The site on this SH3b domain-containing protein from Lactobacillus psittaci posed a problem of mixed chemistry. Acidic side chains lay among hydrophobic ones on its strands, flanked by an N-terminal loop and a helical stretch, so a binder had to cover nonpolar surface without leaving buried carboxylates unpaired. All structures and binding changes here were computed from modelled interfaces, and none was measured.

Target sequence: MPRFDISVNEILKVTNKQGLKVYSSPNGDGKLTGQVLPYGSSWKVSRELNNGYLWLKVGTNQWIIGYENELNK

Starting nanobody (VHH): EVQLVESGGGLVQPGGSLRLSCAASGFTISDYTMAWFRQAPGKEREFVAESRSSGNTHYGASVVGRFTMSRDDSKNTVYLQMNSLRAEDTAVYYCAASSSGFGFNSIDYWGQGTLVTVSS

Co-folded model of the target and the binder:
């Protein structure tokens, strides 16, 4: 999978029934913020970053792992 | 059998235009994110453009304003209109398809590529 970092204007719908855990940054430190995006909620995505994992930016210091939205549907 | 077949590459002068096509077979593009990537000699494969099933398009910073991606679901084909071409646009251009969720979690299919040479 090629690496990329692009600005986007998209809407993420949470399809993981357990919700999506929010990370403070898209890099390897992986710090959880404690926020969970609820199942069925929708969030504006401003940036998509593939650095080995696909990361989606939903706010300042708020990132989710795109793969996790394919789980627990 | 799934195939993505690019065409329309060639030699063009700086400032010129080319239109690339990517014909898909073995699947229907309407549910896929379709994309163009390119690889110049000695460089990693670089994102150029995507067209989501929603109709939204996004571009790499180096091509925004110059390139336009479109899709024709009735012909199962995507296009890349390349205007104001520069020497640094010289690359093999690859069509790609992803059925993954939001964004590019993985690429399901790659085309063989078509060579674009911009000669000064």
């Amino acid at each position: 999978m090629p690496r990329f970092d692009i600005s986007v204007n998209e809407i993420l719908k949470v399809t993981n029934k357990q919700g999506l855990k929010v990370y403070s940054s898209p890099n390897g430190d992986g710090k959880l913020t404690g926020q969970v995006l609820p199942y069925g909620s929708s969030w504006k995505v401003s940036r998509e970053l593939n650095n080995g994992y696909l990361w989606l930016k939903v706010g300042t210091n708020q990132w989710i792992i795109g793969y996790e939205n394919e789980l627990n549907k | 059998e799934v195939q993505l077949v690019e065409s329309g590459g060639g030699l063009v002068q700086p400032g010129g235009s080319l239109r690339l096509s990517c014909a898909a077979s073995g699947f229907t593009i309407s549910d896929y994110t379709m994309a163009w990537f390119r690889q110049a000699p000695g460089k990693e494969r670089e994102f150029v453009a995507e067209s989501r099933s929603s109709g939204n398009t996004h571009y790499g910073a180096s091509v925004v304003g110059r390139f336009t991606m479109s899709r024709d679901d009735s012909k199962n084909t995507v296009y890349l209109q390349m205007n104001s071409l520069r020497a640094e646009d010289t690359a093999v251009y690859y069509c790609a398809a992803s059925s993954s969720g939001f964004g590019f979690n993985s690429i399901d299919y790659w085309g063989q590529g078509t060579l674009v040479t911009v000669s000064s």

Residues are numbered sequentially along each chain, without an antibody numbering scheme. In the starting model, the binder's framework residues F37, R45 and W110 gathered around target P2, and its F47 lay against target I6. From CDR2, R52 formed salt bridges with target E10 and E48, while the binder's E50 sat close to the like charge of E48. CDR3 reached the target's strands and N-terminus. Every change below was made in the binder, and each design was compared with the incumbent, the best design up to that point.

## Design 1: H58M + N105Y

H58 in CDR2 rested against target V8 and E10, and N105 in CDR3 only grazed target L54, G66, Y67 and E70. The predicted interaction made by H58M + N105Y lost a great deal of strength against the incumbent. The model could not place this variant reliably. Losing the polar imidazole or adding a bulky phenol could each have been responsible, and the pair was dropped.

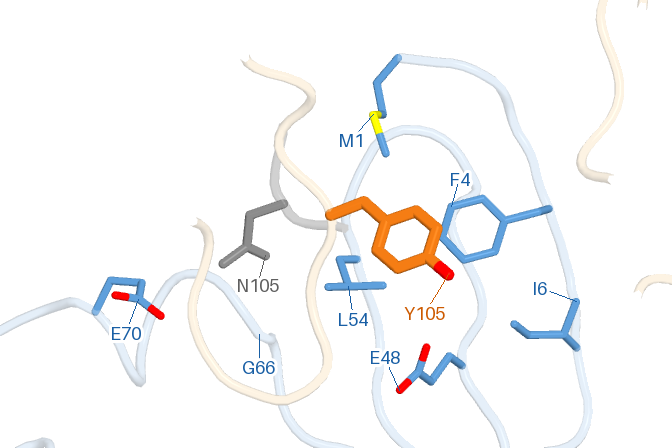
N105Y is laid onto the earlier design's pose near target L54, G66 and E70, with the old side chain gray, the new one orange and target residues blue. Dashes in these pictures mark polar contacts in a single prediction; the description keeps to bonds found in a majority of the models.

## Design 2: F102M

F102 in CDR3 lay across target E10, I11, L12, V45 and L56. When F102M was introduced, predicted binding held about steady. Methionine kept these contacts except for V45, suggesting that a flexible hydrophobic chain could cover this patch about as well as a ring. The incumbent stayed.

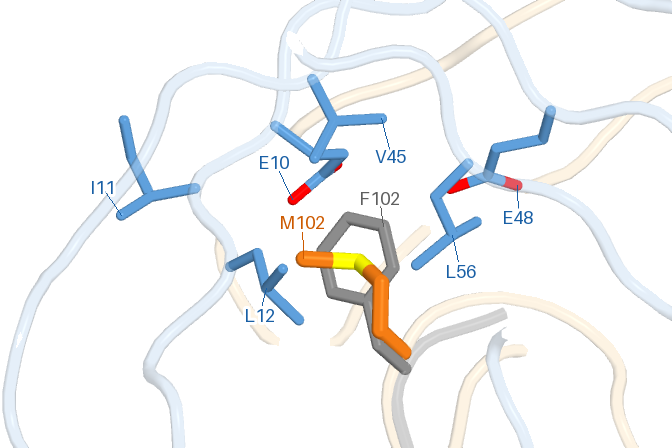
F102M is shown with target E10, I11, L12, V45, E48 and L56.

## Design 3: S54A

The binder's S54, in CDR2, made only glancing contact with target E10. With S54A, computed affinity roughly matched the incumbent's. Alanine had no consistent contact with the target, so the serine hydroxyl had probably contributed little. Serine was retained.

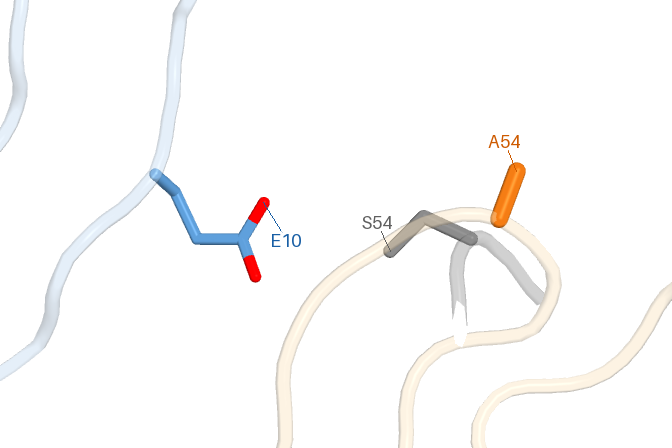
S54A is shown beside target E10.

## Design 4: N105L

N105L revisited the CDR3 asparagine that skimmed target L54, G66, Y67 and E70. Relative to the incumbent, predicted binding improved. Leucine settled against those same residues, turning marginal contacts into real packing. A nonpolar side chain probably suited the target's leucine and the exposed surface at its glycine better than an amide, which is costly to strip of water. This design became the incumbent, and L105 was carried forward.

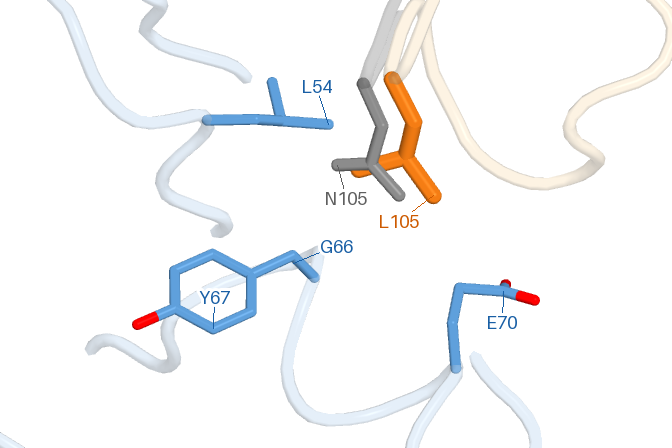
N105L is shown with target L54, G66, Y67 and E70.

## Design 5: Y59W + S106Q

Y59 in CDR2 brushed target I6, and S106 in CDR3 brushed target M1. The binder bearing Y59W + S106Q was predicted to hold the target less well than the incumbent. Both larger side chains remained peripheral, while framework R45 lost its packing against target P2. That distant loss suggested a small shift in how the binder sat, though it could not be assigned to either change. Neither was kept.

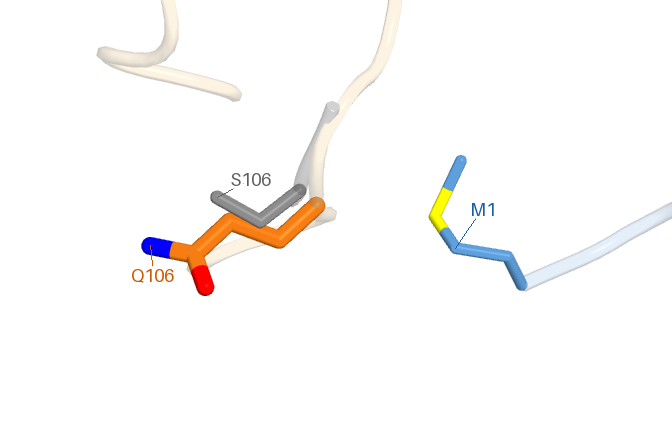
S106Q is shown beside target M1.

## Design 6: Y59R

Y59R alone replaced the tyrosine at the edge of target I6. The modelled interaction lost strength against the incumbent. Arginine found no steady partner on the target. So faint an original contact hardly explained the decline; tyrosine may instead have supported the binder's own structure around CDR2. It stayed in place.

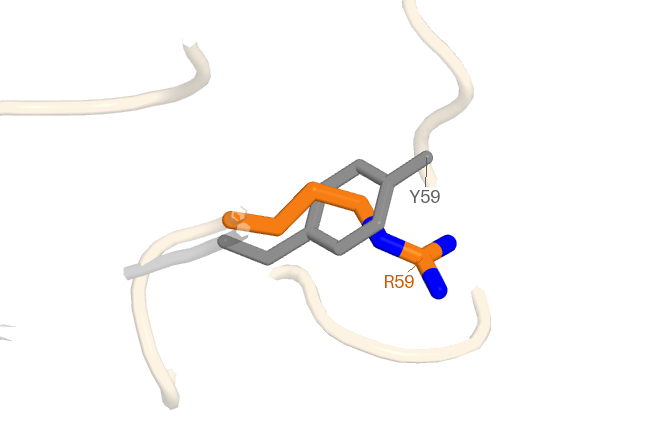
Y59R is shown with no target residue close enough to be drawn.

## Design 7: N56E + Y59F

The binder's N56, in CDR2, packed against target E10 and hydrogen-bonded to it, while Y59 lay at the fringe of target I6. When N56E + Y59F was introduced, predicted binding declined sharply. No dependable pose emerged. Glutamate would have put a negative charge beside E10 in place of a hydrogen-bond donor, a plausible cause, although the loss of the tyrosine hydroxyl could also have mattered. Both changes were discarded.

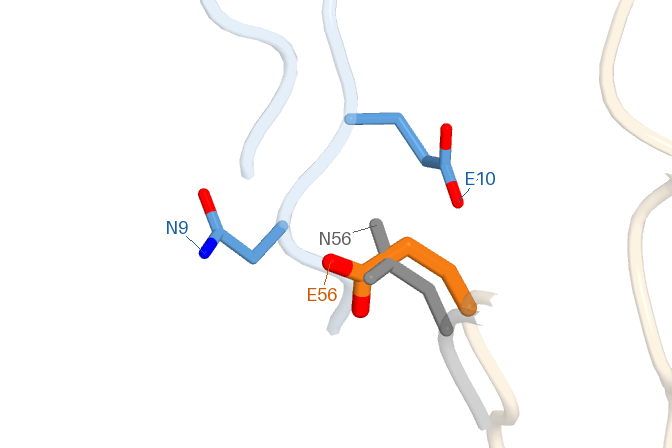
N56E is shown with target N9 and E10.

## Design 8: F104R

F104 in CDR3 lay against target M1 and F4. With F104R, computed affinity decreased relative to the incumbent. Arginine kept the F4 contact, gave up M1 and formed a salt bridge with target E48. Meanwhile the binder's F102 lost its packing on target E10, V45 and E48, the last of which it also touched in the incumbent. The new ion pair apparently did not repay the disturbance to its neighbour, and the change was not kept.

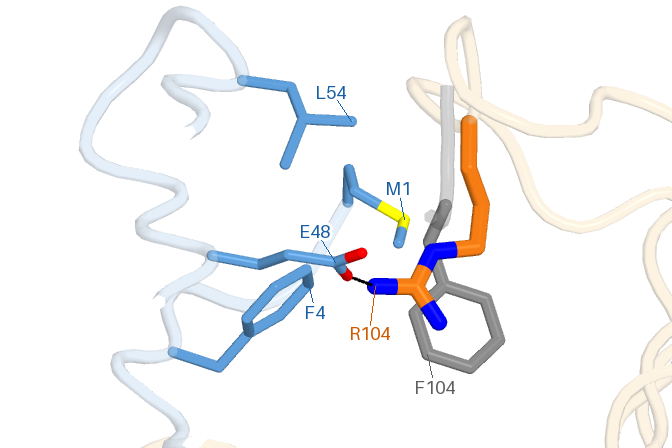
F104R is shown with target M1, F4, E48 and L54.

## Design 9: D31S + F102Y

D31 in CDR1 had no regular contact with the target, whereas F102 covered target E10, I11, L12, V45, E48 and L56. For D31S + F102Y, predicted binding remained about level with the incumbent's. S31 also stayed clear of the target. Y102 gained a hydrogen bond to E48 and lost the I11 contact, so the new bond may have been offset by lost packing and the cost of desolvating a hydroxyl. The incumbent was unchanged.

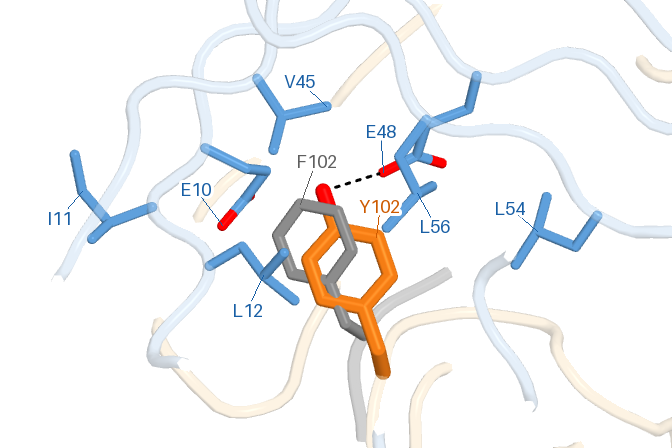
F102Y is shown with target E10, I11, L12, V45, E48, L54 and L56.

## Design 10: S54Y + G103R

The binder's S54 lay just within reach of target E10, and G103 in CDR3 lightly touched target E48 and L54. The binder bearing S54Y + G103R was predicted to stick far worse than the incumbent. Its position on the target was left uncertain. Both changes put large side chains where there had been little or none, and removing glycine could also have restricted the CDR3 backbone. Their effects could not be separated, and neither was retained.

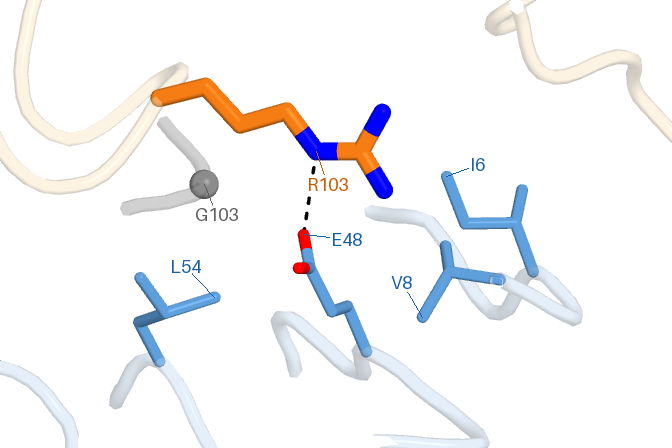
G103R is shown with target I6, V8, E48 and L54.

## Design 11: Y59H + I107V

Y59 sat at the margin of target I6, and I107 in CDR3 leaned on target M1. The computed interaction made by Y59H + I107V was weaker than the incumbent's. Histidine made no lasting target contact, while the shorter valine still reached M1. The contacts offered little explanation. Every design that replaced Y59 had fared worse, but valine could have shared the cost here. The pair was set aside.

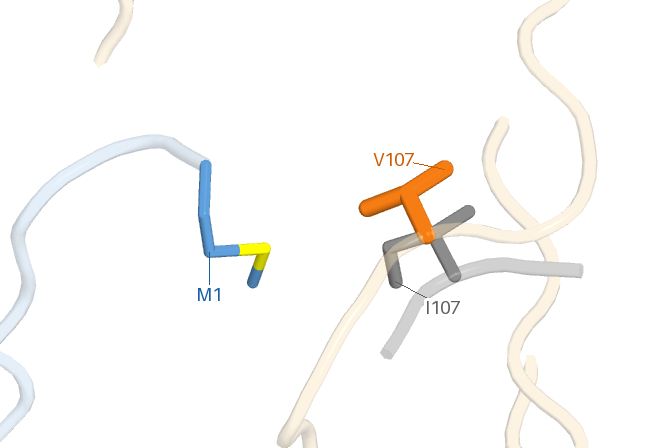
I107V is shown beside target M1.

## Design 12: N56D

N56D exchanged the binder amide that hydrogen-bonded to target E10 for a carboxylate of nearly the same shape. When it was introduced, predicted binding fell steeply. The model gave no trustworthy pose. With size almost constant, the likely cause was the loss of a donor together with repulsion from E10, a reading that also fitted the design containing N56E. Asparagine remained.

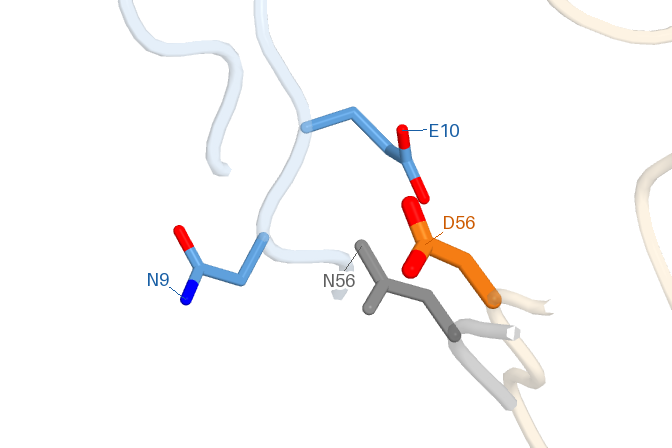
N56D is shown with target N9 and E10.

## Design 13: L105A

The binder's L105 nestled against target L54, G66, Y67 and E70. With L105A, modelled affinity decreased relative to the incumbent. Alanine only skimmed target M1 and L54. Together with the asparagine comparison, this suggested that the position needed enough bulk to reach the helical stretch as well as nonpolar character. Leucine was kept.

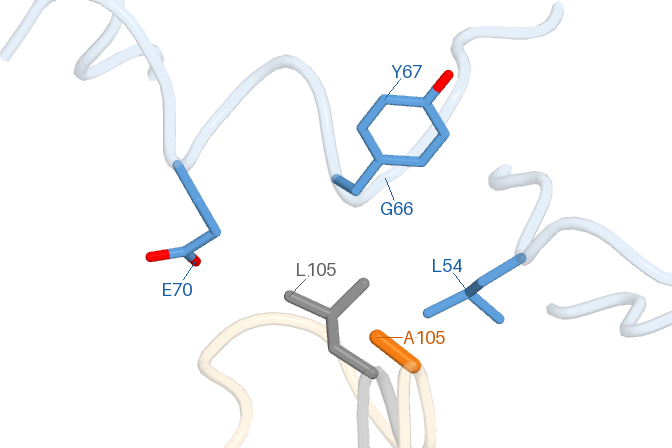
L105A is shown with target L54, G66, Y67 and E70.

## Design 14: F104G

F104G removed the CDR3 side chain that contacted target M1 and F4. Relative to the incumbent, predicted binding deteriorated severely. No convincing arrangement of the complex was found. Glycine would have left F4 uncovered and loosened the loop, and either effect could have explained an outcome poorer than arginine's. The change was rejected.

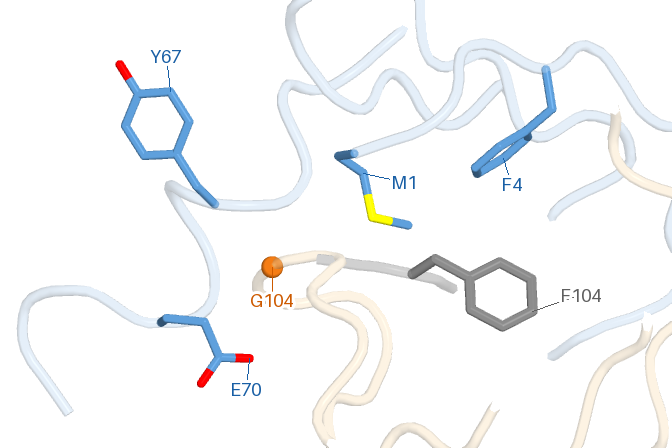
F104G is laid onto the earlier design's pose with target M1, F4, Y67 and E70.

## Design 15: H58F

In the incumbent, the binder's H58 packed against target V8 and E10 and also hydrogen-bonded to the backbone of target N9. The binder bearing H58F was predicted to hold the target far less well. It could not be docked with confidence. Phenylalanine preserved a flat ring but could not make that hydrogen bond, and its greater size may have crowded the site. Histidine was retained.

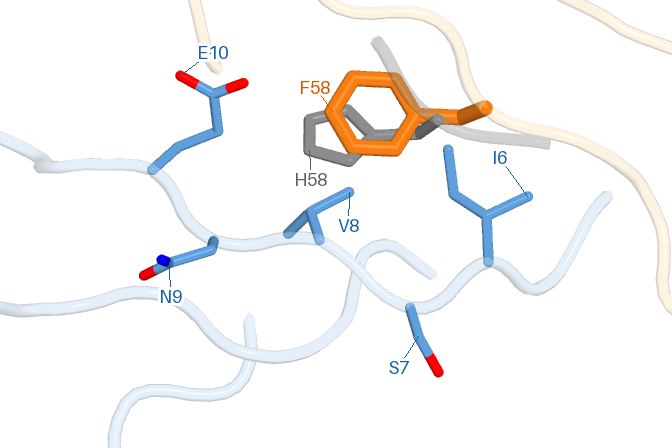
H58F is shown with target I6, S7, V8, N9 and E10.

## Design 16: H58E

H58E placed an acid at the same position, where histidine met target V8, E10 and the N9 backbone. The predicted interaction lost much of its strength against the incumbent. The pose was again unresolved, and repulsion from E10 was a likely contributor. Since the designs with methionine and phenylalanine had also suffered, histidine's combination of a compact ring and hydrogen bonding seemed important. It stayed.

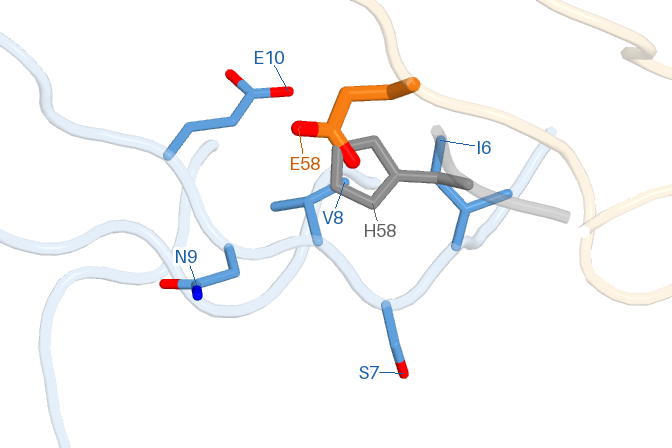
H58E is shown with target I6, S7, V8, N9 and E10.

## Design 17: F102Y + F104L

In CDR3, F102 spanned target E10, I11, L12, V45, E48 and L56, while F104 met target M1 and F4. When F102Y + F104L was introduced, predicted binding improved greatly. Y102 hydrogen-bonded to E48 and packed on E10, L12, E48 and L56, giving up I11 and V45. L104 retained F4 but released M1.

The contacts alone did not explain so large a gain. F102Y had made little difference alongside D31S, which pointed to F104L or to cooperation between the two changes, but leucine was never tried alone. It may have covered F4 while letting the loop seat more comfortably. Both changes were kept.

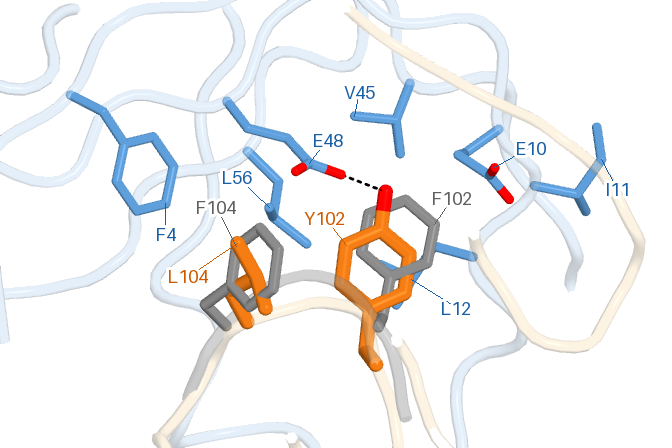
F102Y + F104L is shown with target F4, E10, I11, L12, V45, E48 and L56.

## What the target wants

Design 17 was the best overall, differing from the start by F102Y + F104L + N105L. It had a confidently modelled interface and was predicted to bind far better than the starting nanobody.

Final sequence: EVQLVESGGGLVQPGGSLRLSCAASGFTISDYTMAWFRQAPGKEREFVAESRSSGNTHYGASVVGRFTMSRDDSKNTVYLQMNSLRAEDTAVYYCAASSSGYGLLSIDYWGQGTLVTVSS

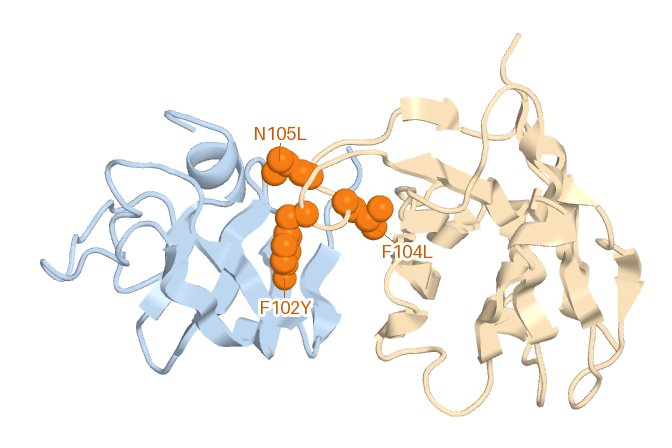
The whole final complex is shown with the target pale blue, the binder pale orange and the side chains that differ from the start as orange spheres.

The predictions favor polar recognition from CDR2 and largely hydrophobic packing from CDR3. In CDR2, they favor keeping N56 and H58, which both contacted target E10 and hydrogen-bonded to the target's N9 backbone in the final model. Binder R52 paired with target E10 and E48, and framework F37, R45, F47 and W110 covered target P2, F4 and I6. These positions were never varied, nor was binder E50, whose closeness to target E48 remained an untested liability.

In CDR3, the predictions favor a large hydrophobic or aromatic side chain at 102 over target L12 and L56, best seen as tyrosine bonded to target E48 and accompanied by leucine at 104 against target F4. At binder position 105, they favor leucine reaching target L54, G66 and E70.

They argue against acids at binder positions 56 and 58, phenylalanine at 58, glycine or arginine at 104, alanine at 105, and replacing Y59. Adding bulk at binder positions 54 and 103 together also fared badly. Near the target's glutamates, the predictions favor hydrogen-bond donors that leave the surrounding packing largely intact.